# Editing a nanobody against a bacterial porin

A phenylalanine closes the chain of this target, a porin from Pseudomonadota. The starting nanobody (VHH) is modelled cupping that ring while its CDR3 loop lies across neighbouring strands. All structures and binding effects here are computed, and only experiments could confirm them.

Target sequence: NYNLLFNYKSPWGTLHTLVDVKKWGPRKAQELSIGATVPVTQAGPFRVGYTTVNRSGGPVGSGYADADDSTRVALGYVHEMSKRTALYGTYANISNKGAARSSVLYTTPTGMRGGESSSGLEVGMRHSF

Starting nanobody: QVQLQESGGGLVQAGGSLRLSCAKSGRDSDDFKLGWFRQAPGKEREFVAAIRMPNGDTNYADSVKGRFTILRDKGMNTAYLQMNSLEPEDTAVYYCAAEIFYFFYGPSDTFWGQGTQVTVSS

Predicted starting complex, target first:
């Protein structure tokens, strides 16, 4: 298992890339992410990202067959009100193929089957230490 | 998986110094805080100090300002709490905490160490 991160900083913002490979037994998942962080205000950045996960090595129906892939698109903004308090909003959409069951909320919803799309919008306030 | 490796506690006489260390493992985010809370017997856990790792911003409880300093390792993932001019009331179990800020998710997650005893004798 390994990952590689690369960031390119420019006057307009930062380009992010990630390659992540996980293996266990015959199963493999390869993740490729690209994204951008754009400082649209003094108080916080706008972020956008696109991620693919290619799965392989598993039997048909397991979630790890060669066609069991996922794609995620996400948008986010964090408005830092102070060092400890921020407002935020995040939108994400995940598209699953075959028996893949990734979701935007960390857990697969009850009743969701492989090959389904999942969308989520979250807004809130974070108070940190 | 986030794990915290703590070290540096012990017994010291009043007026002395100790340095606590906390190293975070895991590849969850580059944006996180490391900090310490402490709990004396019969009292509630209280905030001591924290540092935001990417930019070095610090925050201290009033009771330790001027005596304690929190520092980060330039390389990434370790913070140090330098505790000077220790007093018997600083005696407590000190818990390292990590608060993780995810790139696209506004909520944060907090993880705790197992704690390190610091005892200040008179």
């Amino acid at each position: 298992n390994y990952n590689l991160l690369f960031n390119y900083k420019s006057p307009w913002g930062t380009l992010h890339t990630l390659v992540d490979v996980k293996k266990w037994g015959p199963r493999k998942a390869q993740e490729l992410s690209i994204g951008a962080t754009v400082p649209v205000t003094q108080a916080g950045p706008f972020r956008v990202g696109y991620t693919t996960v290619n799965r392989s090595g598993g039997p048909v129906g397991s979630g790890y067959a060669d066609a069991d892939d996922s794609t995620r698109v996400a948008l986010g903004y964090v408005h830092e009100m102070s060092k400890r308090t921020a407002l935020y909003g995040t939108y994400a959409n995940i598209s699953n193929k075959g028996a893949a069951r990734s979701s935007v909320l960390y857990t697969t919803p009850t009743g969701m089957r492989g090959g389904e799309s999942s969308s989520g919008l979250e807004v809130g306030m974070r108070h940190s230490f | 998986q986030v794990q915290l490796q703590e070290s540096g506690g012990g017994l010291v006489q009043a007026g002395g110094s100790l340095r606590l260390s906390c190293a975070k493992s895991g590849r969850d985010s580059d944006d996180f805080k490391l900090g310490w809370f402490r709990q004396a017997p019969g009292k509630e856990r209280e905030f001591v100090a924290a540092i935001r790792m990417p930019n070095g911003d610090t925050n201290y409880a009033d009771s330790v300002k001027g005596r304690f300093t929190i520092l980060r390792d330039k390389g990434m993932n370790t913070a140090y709490l330098q505790m000077n001019s220790l007093e018997p009331e600083d005696t407590a179990v000190y818990y390292c905490a990590a608060e993780i800020f995810y790139f696209f998710y506004g909520p944060s997650d907090t993880f705790w160490g197992q704690g390190t005893q610091v005892t200040v004798s008179s």

Numbering runs sequentially along each chain rather than by an antibody scheme. Each round edits the baseline, the best nanobody so far.

## Round 1: F101H

F101 in CDR3 rests against target R126 and S128. Can histidine take its place?

Prediction: Affinity falls, and the baseline stays. The variant cannot be placed reliably, but a smaller, more polar ring may cover this patch less well.

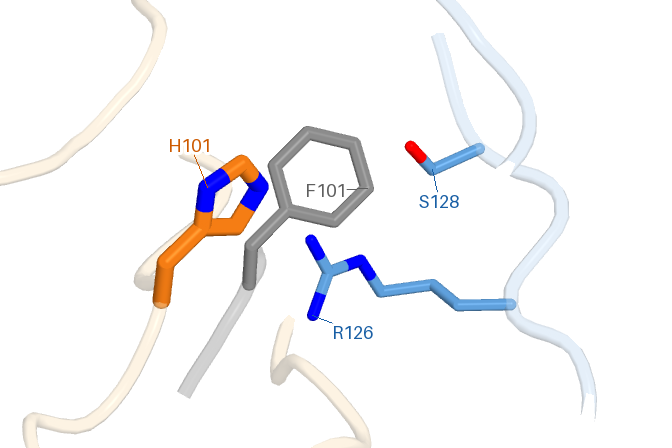
F101H near target R126 and S128, with the old side chain gray, the new one orange and target residues blue. Here and below, any dashes link polar atoms that lie close in one sampled model; the description keeps to bonds found in a majority of the models.

## Round 2: Y102P

Y102 in CDR3 makes no lasting contact with the target. What does proline do here?

Prediction: The edit is predicted to improve binding and joins the baseline. P102 only grazes target R47, but binder Y105 trades target Y106 for G76 and R47, hydrogen bonding to the arginine. Proline probably helps by shaping the loop.

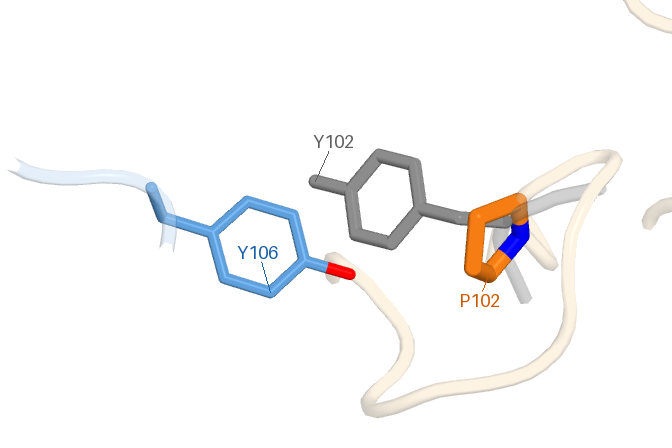
Y102P, shown with target Y106.

## Round 3: G35W

G35, at the end of CDR1, brushes target F129. What happens with tryptophan?

Prediction: Predicted affinity falls sharply, so glycine stays. No dependable pose emerges. The bulky indole probably fills space that F129 needs.

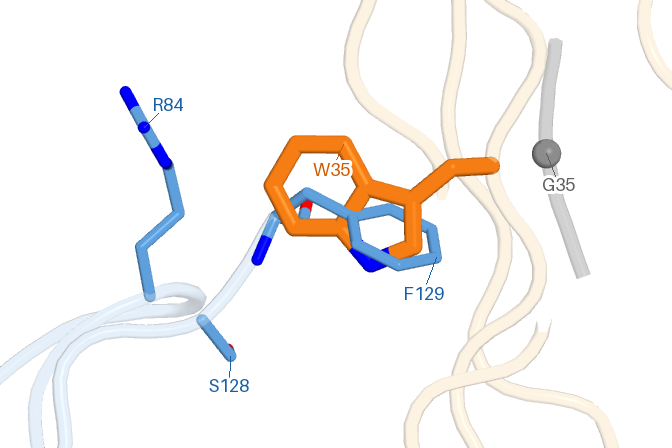
G35W laid onto the earlier design's pose, with target R84, S128 and F129.

## Round 4: F103I

F103 in CDR3 lies against target H16 and R47, and its backbone hydrogen bonds to R47. Will isoleucine serve?

Prediction: The swap is predicted to be deleterious and is dropped. The pose is uncertain, but a branched side chain may fit histidine and arginine less well than a flat ring.

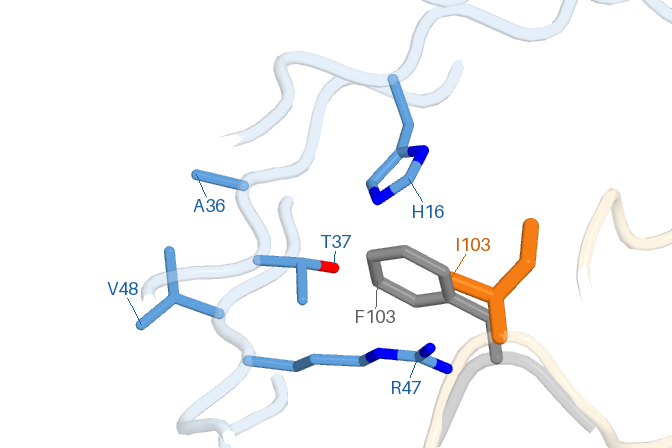
F103I beside target H16, R47 and V48.

## Round 5: D28E/D30F/S108V

In CDR1, D28 touches target N3, and D30 forms a salt bridge with target R47. S108 in CDR3 grazes target R126. How do these edits fare together?

Prediction: Predicted affinity rises, and all three are carried forward. E28 hydrogen bonds with target N3 and the L5 backbone, F30 covers L5, H16 and R47, and V108 settles against R126. Binder R27 gains a salt bridge with target D20, while binder Y105 leaves R47. Added nonpolar contact may outweigh the lost D30 charge pair, though no single edit can be credited.

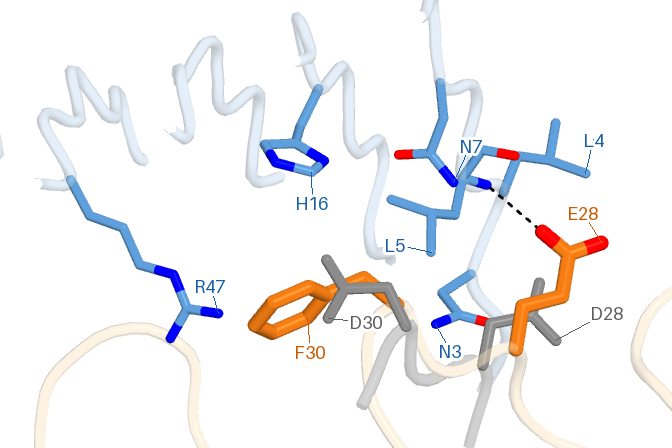
D30F and D28E near target N3, L5, H16 and R47.

## Round 6: A97T/P102L/G106D

In CDR3, A97 touches target F129, P102 now meets target R126, and G106 skims target Y88, E122 and R126. What follows from changing all three?

Prediction: The set is predicted to impair binding severely and is discarded. With no trustworthy pose, the cause is open. Crowding of F129, a looser loop and an acid near E122 are all candidates.

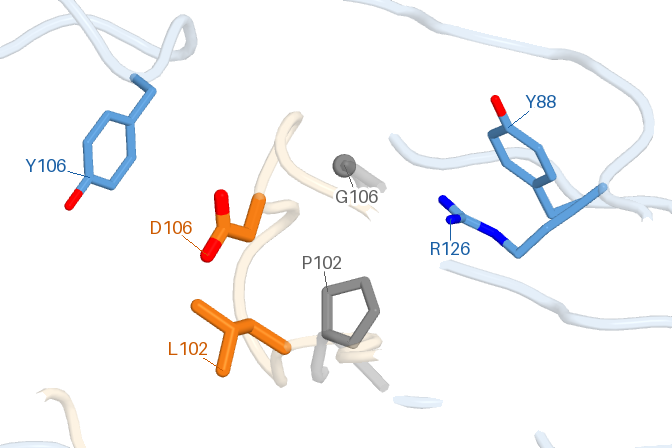
G106D and P102L, with target Y88, Y106 and R126.

## Round 7: G106P

G106 sits lightly against target Y88, E122 and R126. How does proline fare at this CDR3 position?

Prediction: Predicted affinity falls, and the baseline holds. P106 contacts Y88, but binder Y105 loses target T90, and CDR1 loses its hydrogen bond to the target L5 backbone. The loop may need a backbone shape that glycine allows.

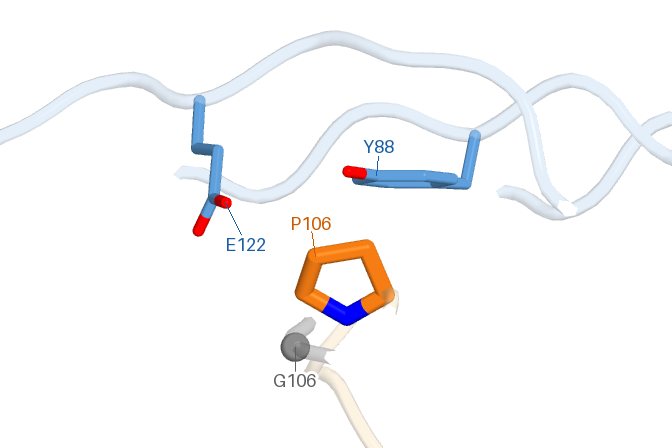
G106P beside target Y88 and E122.

## Round 8: G35R

Binder G35 makes only glancing contact with target F129. What about a long, flexible arginine?

Prediction: The edit is predicted to be strongly deleterious and is set aside. Again the pose is unresolved. Tryptophan and arginine differ in chemistry but share bulk, which suggests a lack of room.

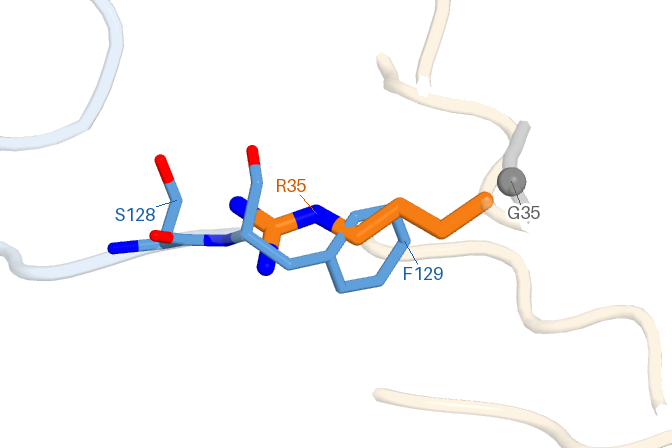
G35R laid onto the earlier design's pose, with target S128 and F129.

## Round 9: P102G

P102 in CDR3 leans on target R126. What changes with glycine?

Prediction: Glycine is predicted to impair binding, so proline remains. G102 just reaches target R47, and binder Y105 moves from target T90 toward V78 and R126. This fits a role for proline in holding the loop's shape.

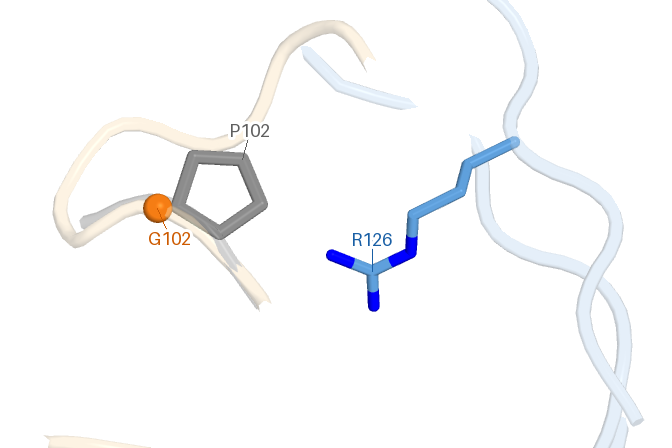
P102G next to target R126.

## Round 10: E28W

E28 in CDR1 touches target L5 and hydrogen bonds to its backbone, while its own backbone bonds to target N3. How does tryptophan compare?

Prediction: Predicted affinity drops steeply, and E28 is kept. W28 touches N3 and L5 and retains the N3 bond, but not the one to L5. Binder F104 also loses its backbone bond to target T90. Extra surface apparently cannot replace these polar links.

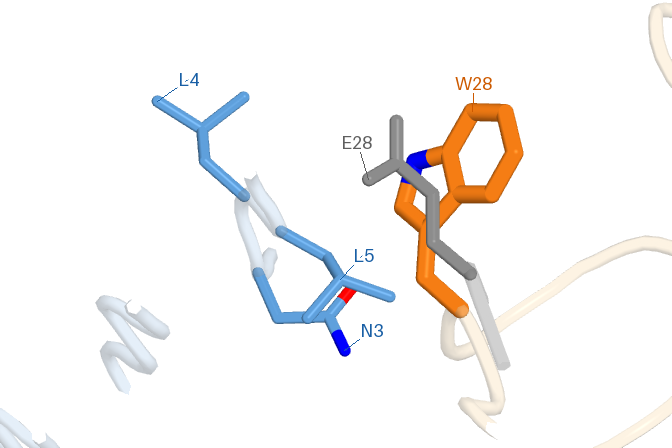
E28W alongside target N3, L4 and L5.

## Round 11: F103G

The CDR3 ring of F103 meets target H16 and R47, with a backbone hydrogen bond to R47. Is the backbone alone enough?

Prediction: Binding is predicted to suffer greatly, leaving the baseline unchanged. No pose is well supported. Glycine fares worse than isoleucine, suggesting that bulk helps and the ring helps more.

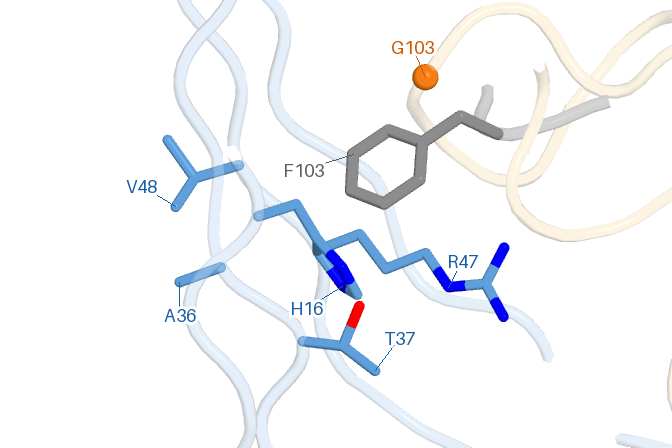
F103G near target H16, R47 and V48.

## Round 12: K33G/R52G/F104W

K33 in CDR1 hydrogen bonds to target S128 and the backbones of K83 and F129. R52 in CDR2 pairs with target E80. F104 in CDR3 covers target R47 to G49, A74 to G76 and T90. What is the combined effect?

Prediction: The combination is predicted to be highly deleterious and is not kept. Its pose is undetermined. Lost polar anchors, an oversized ring or both could be responsible.

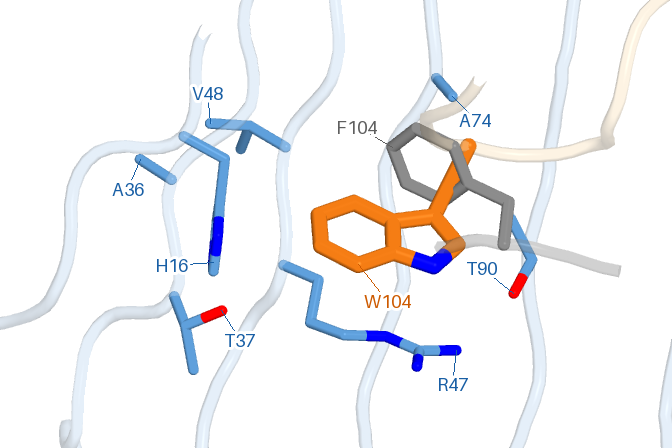
F104W among target R47, V48, A74 and T90.

## Round 13: R27S

R27 in CDR1 touches target N3 and forms a salt bridge with target D20. What does serine do?

Prediction: Predicted affinity falls markedly, so R27 stays. S27 grazes N3, the salt bridge is gone, and hydrogen bonds from binder E28 to target L5 and binder F104 to target T90 disappear. Arginine's reach and charge probably secure this edge of the interface.

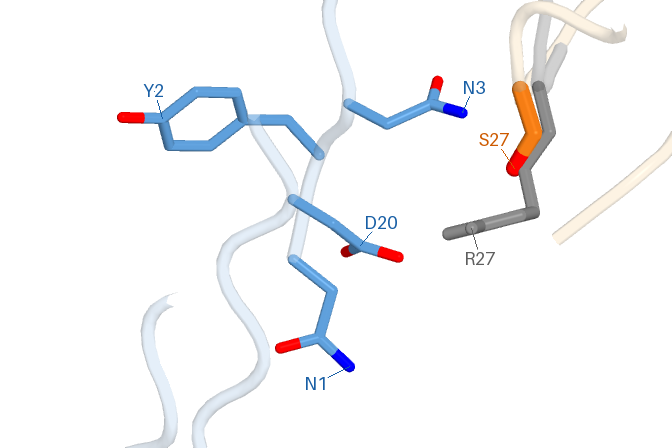
R27S near target N3 and D20.

## Round 14: P102D

P102 in CDR3 contacts target R126, with target R47 nearby. How does aspartate fare among these arginines?

Prediction: It is predicted to impair binding greatly, and proline is retained. The backbone of D102 hydrogen bonds to R47, but no salt bridge appears. The pose shifts, separating binder R27 from target D20 and bringing binder R52 near the like charge of R47. Loop shape seems to matter more here than charge.

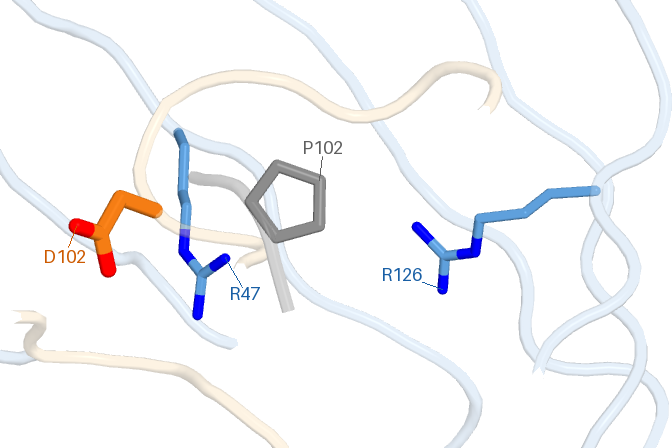
P102D with target R47 and R126.

## Round 15: R52G

R52 in CDR2 forms a salt bridge with target E80. What does this edit do alone?

Prediction: Predicted affinity falls, and R52 is kept. G52 has no stable target contact, so the missing charge pair is the likely cause. The loss is milder than in round 12, implying that K33G, F104W or both added to that one.

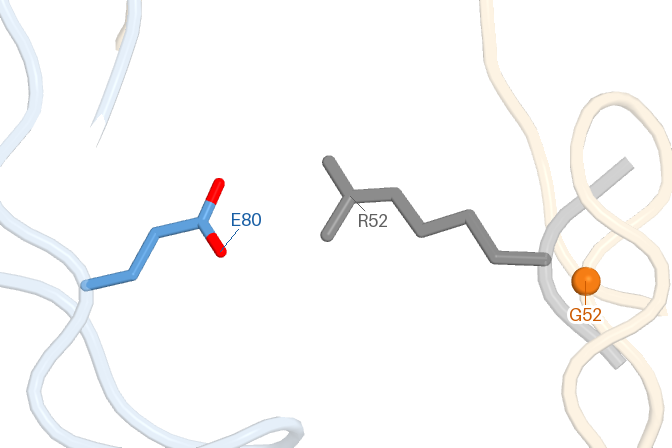
R52G opposite target E80.

## Round 16: E99A

E99 in CDR3 touches target S128 and F129 and hydrogen bonds to the F129 backbone. What happens with alanine?

Prediction: The edit is predicted to be beneficial and enters the baseline. A99 keeps the F129 contact without the hydrogen bond, and binder N59 now touches target K83. Removing an acid from beside the target's terminal carboxylate may relieve repulsion or the cost of burying charge.

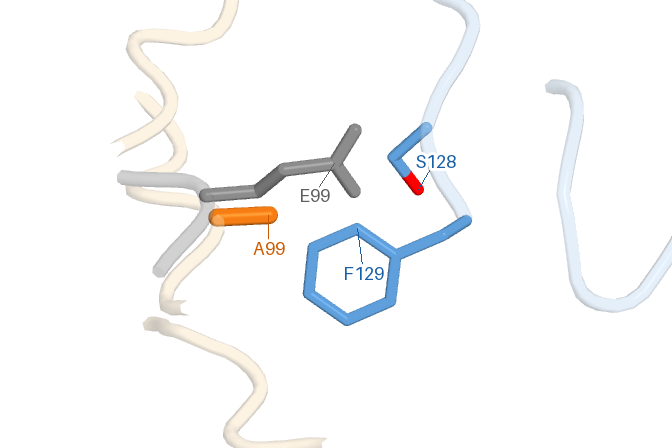
E99A beside target S128 and F129.

## Round 17: V108F

V108 in CDR3 rests on target R126. How does a larger hydrophobic side chain fare?

Prediction: Predicted affinity falls sharply, so valine stays. F108 reaches target Y88 as well as R126, but the pose shifts, and binder R27, P102 and Y105 lose target N3, R126 and T90, respectively. The ring probably displaces more than it adds.

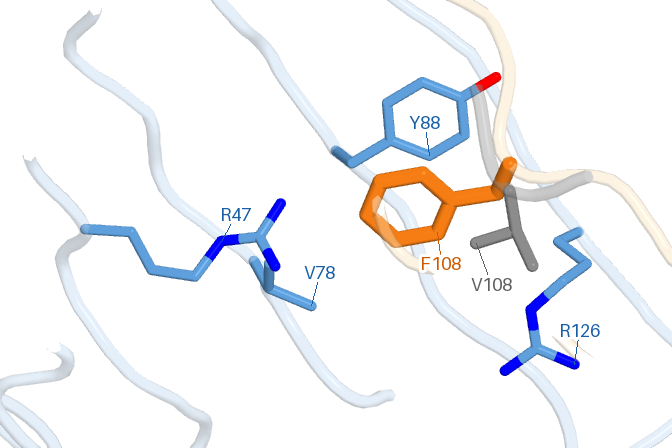
V108F with the old binder laid onto the new pose, showing target R47, V78, Y88 and R126.

## The resulting design

The best design carries D28E/D30F/E99A/Y102P/S108V. Its predicted binding is far better than the starting nanobody's, with moderate confidence in the modelled interface.

Final nanobody: QVQLQESGGGLVQAGGSLRLSCAKSGRESFDFKLGWFRQAPGKEREFVAAIRMPNGDTNYADSVKGRFTILRDKGMNTAYLQMNSLEPEDTAVYYCAAAIFPFFYGPVDTFWGQGTQVTVSS

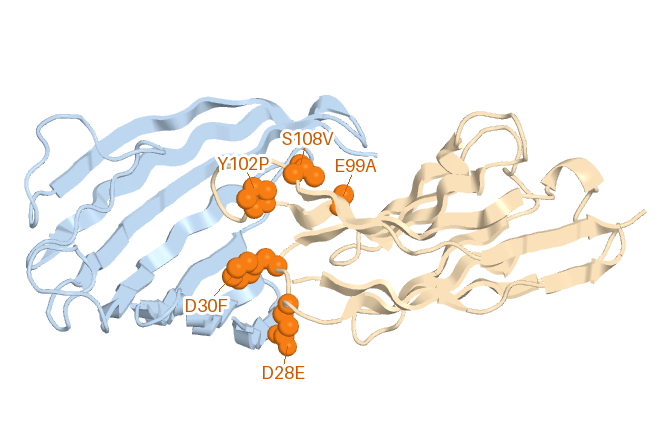
The whole final complex, with the target pale blue, the binder pale orange and side chains that differ from the start as orange spheres.

## What this target wants

The predictions favor a roomy, largely nonpolar pocket for target F129, lined by binder F37, F47, A50, A97 and A99, with K33 supplying hydrogen bonds. Bulk at binder position 35 is disfavored, and alanine is preferred to glutamate at 99.

Across the strands, they favor phenylalanine at binder positions 101 and 103, proline at 102, glycine at 106 and valine over phenylalanine at 108. Binder F104 makes broad contact, though it is never edited alone.

At the edges, they favor binder R27 paired with target D20, R52 with target E80, and E28 bonding to the target L5 backbone. Binder F30 covers target L5, H16 and L18, but its own contribution is untested. Avoid removing those arginines, replacing P102, or adding large rings at 28 or 108, where new contacts come at the expense of existing ones.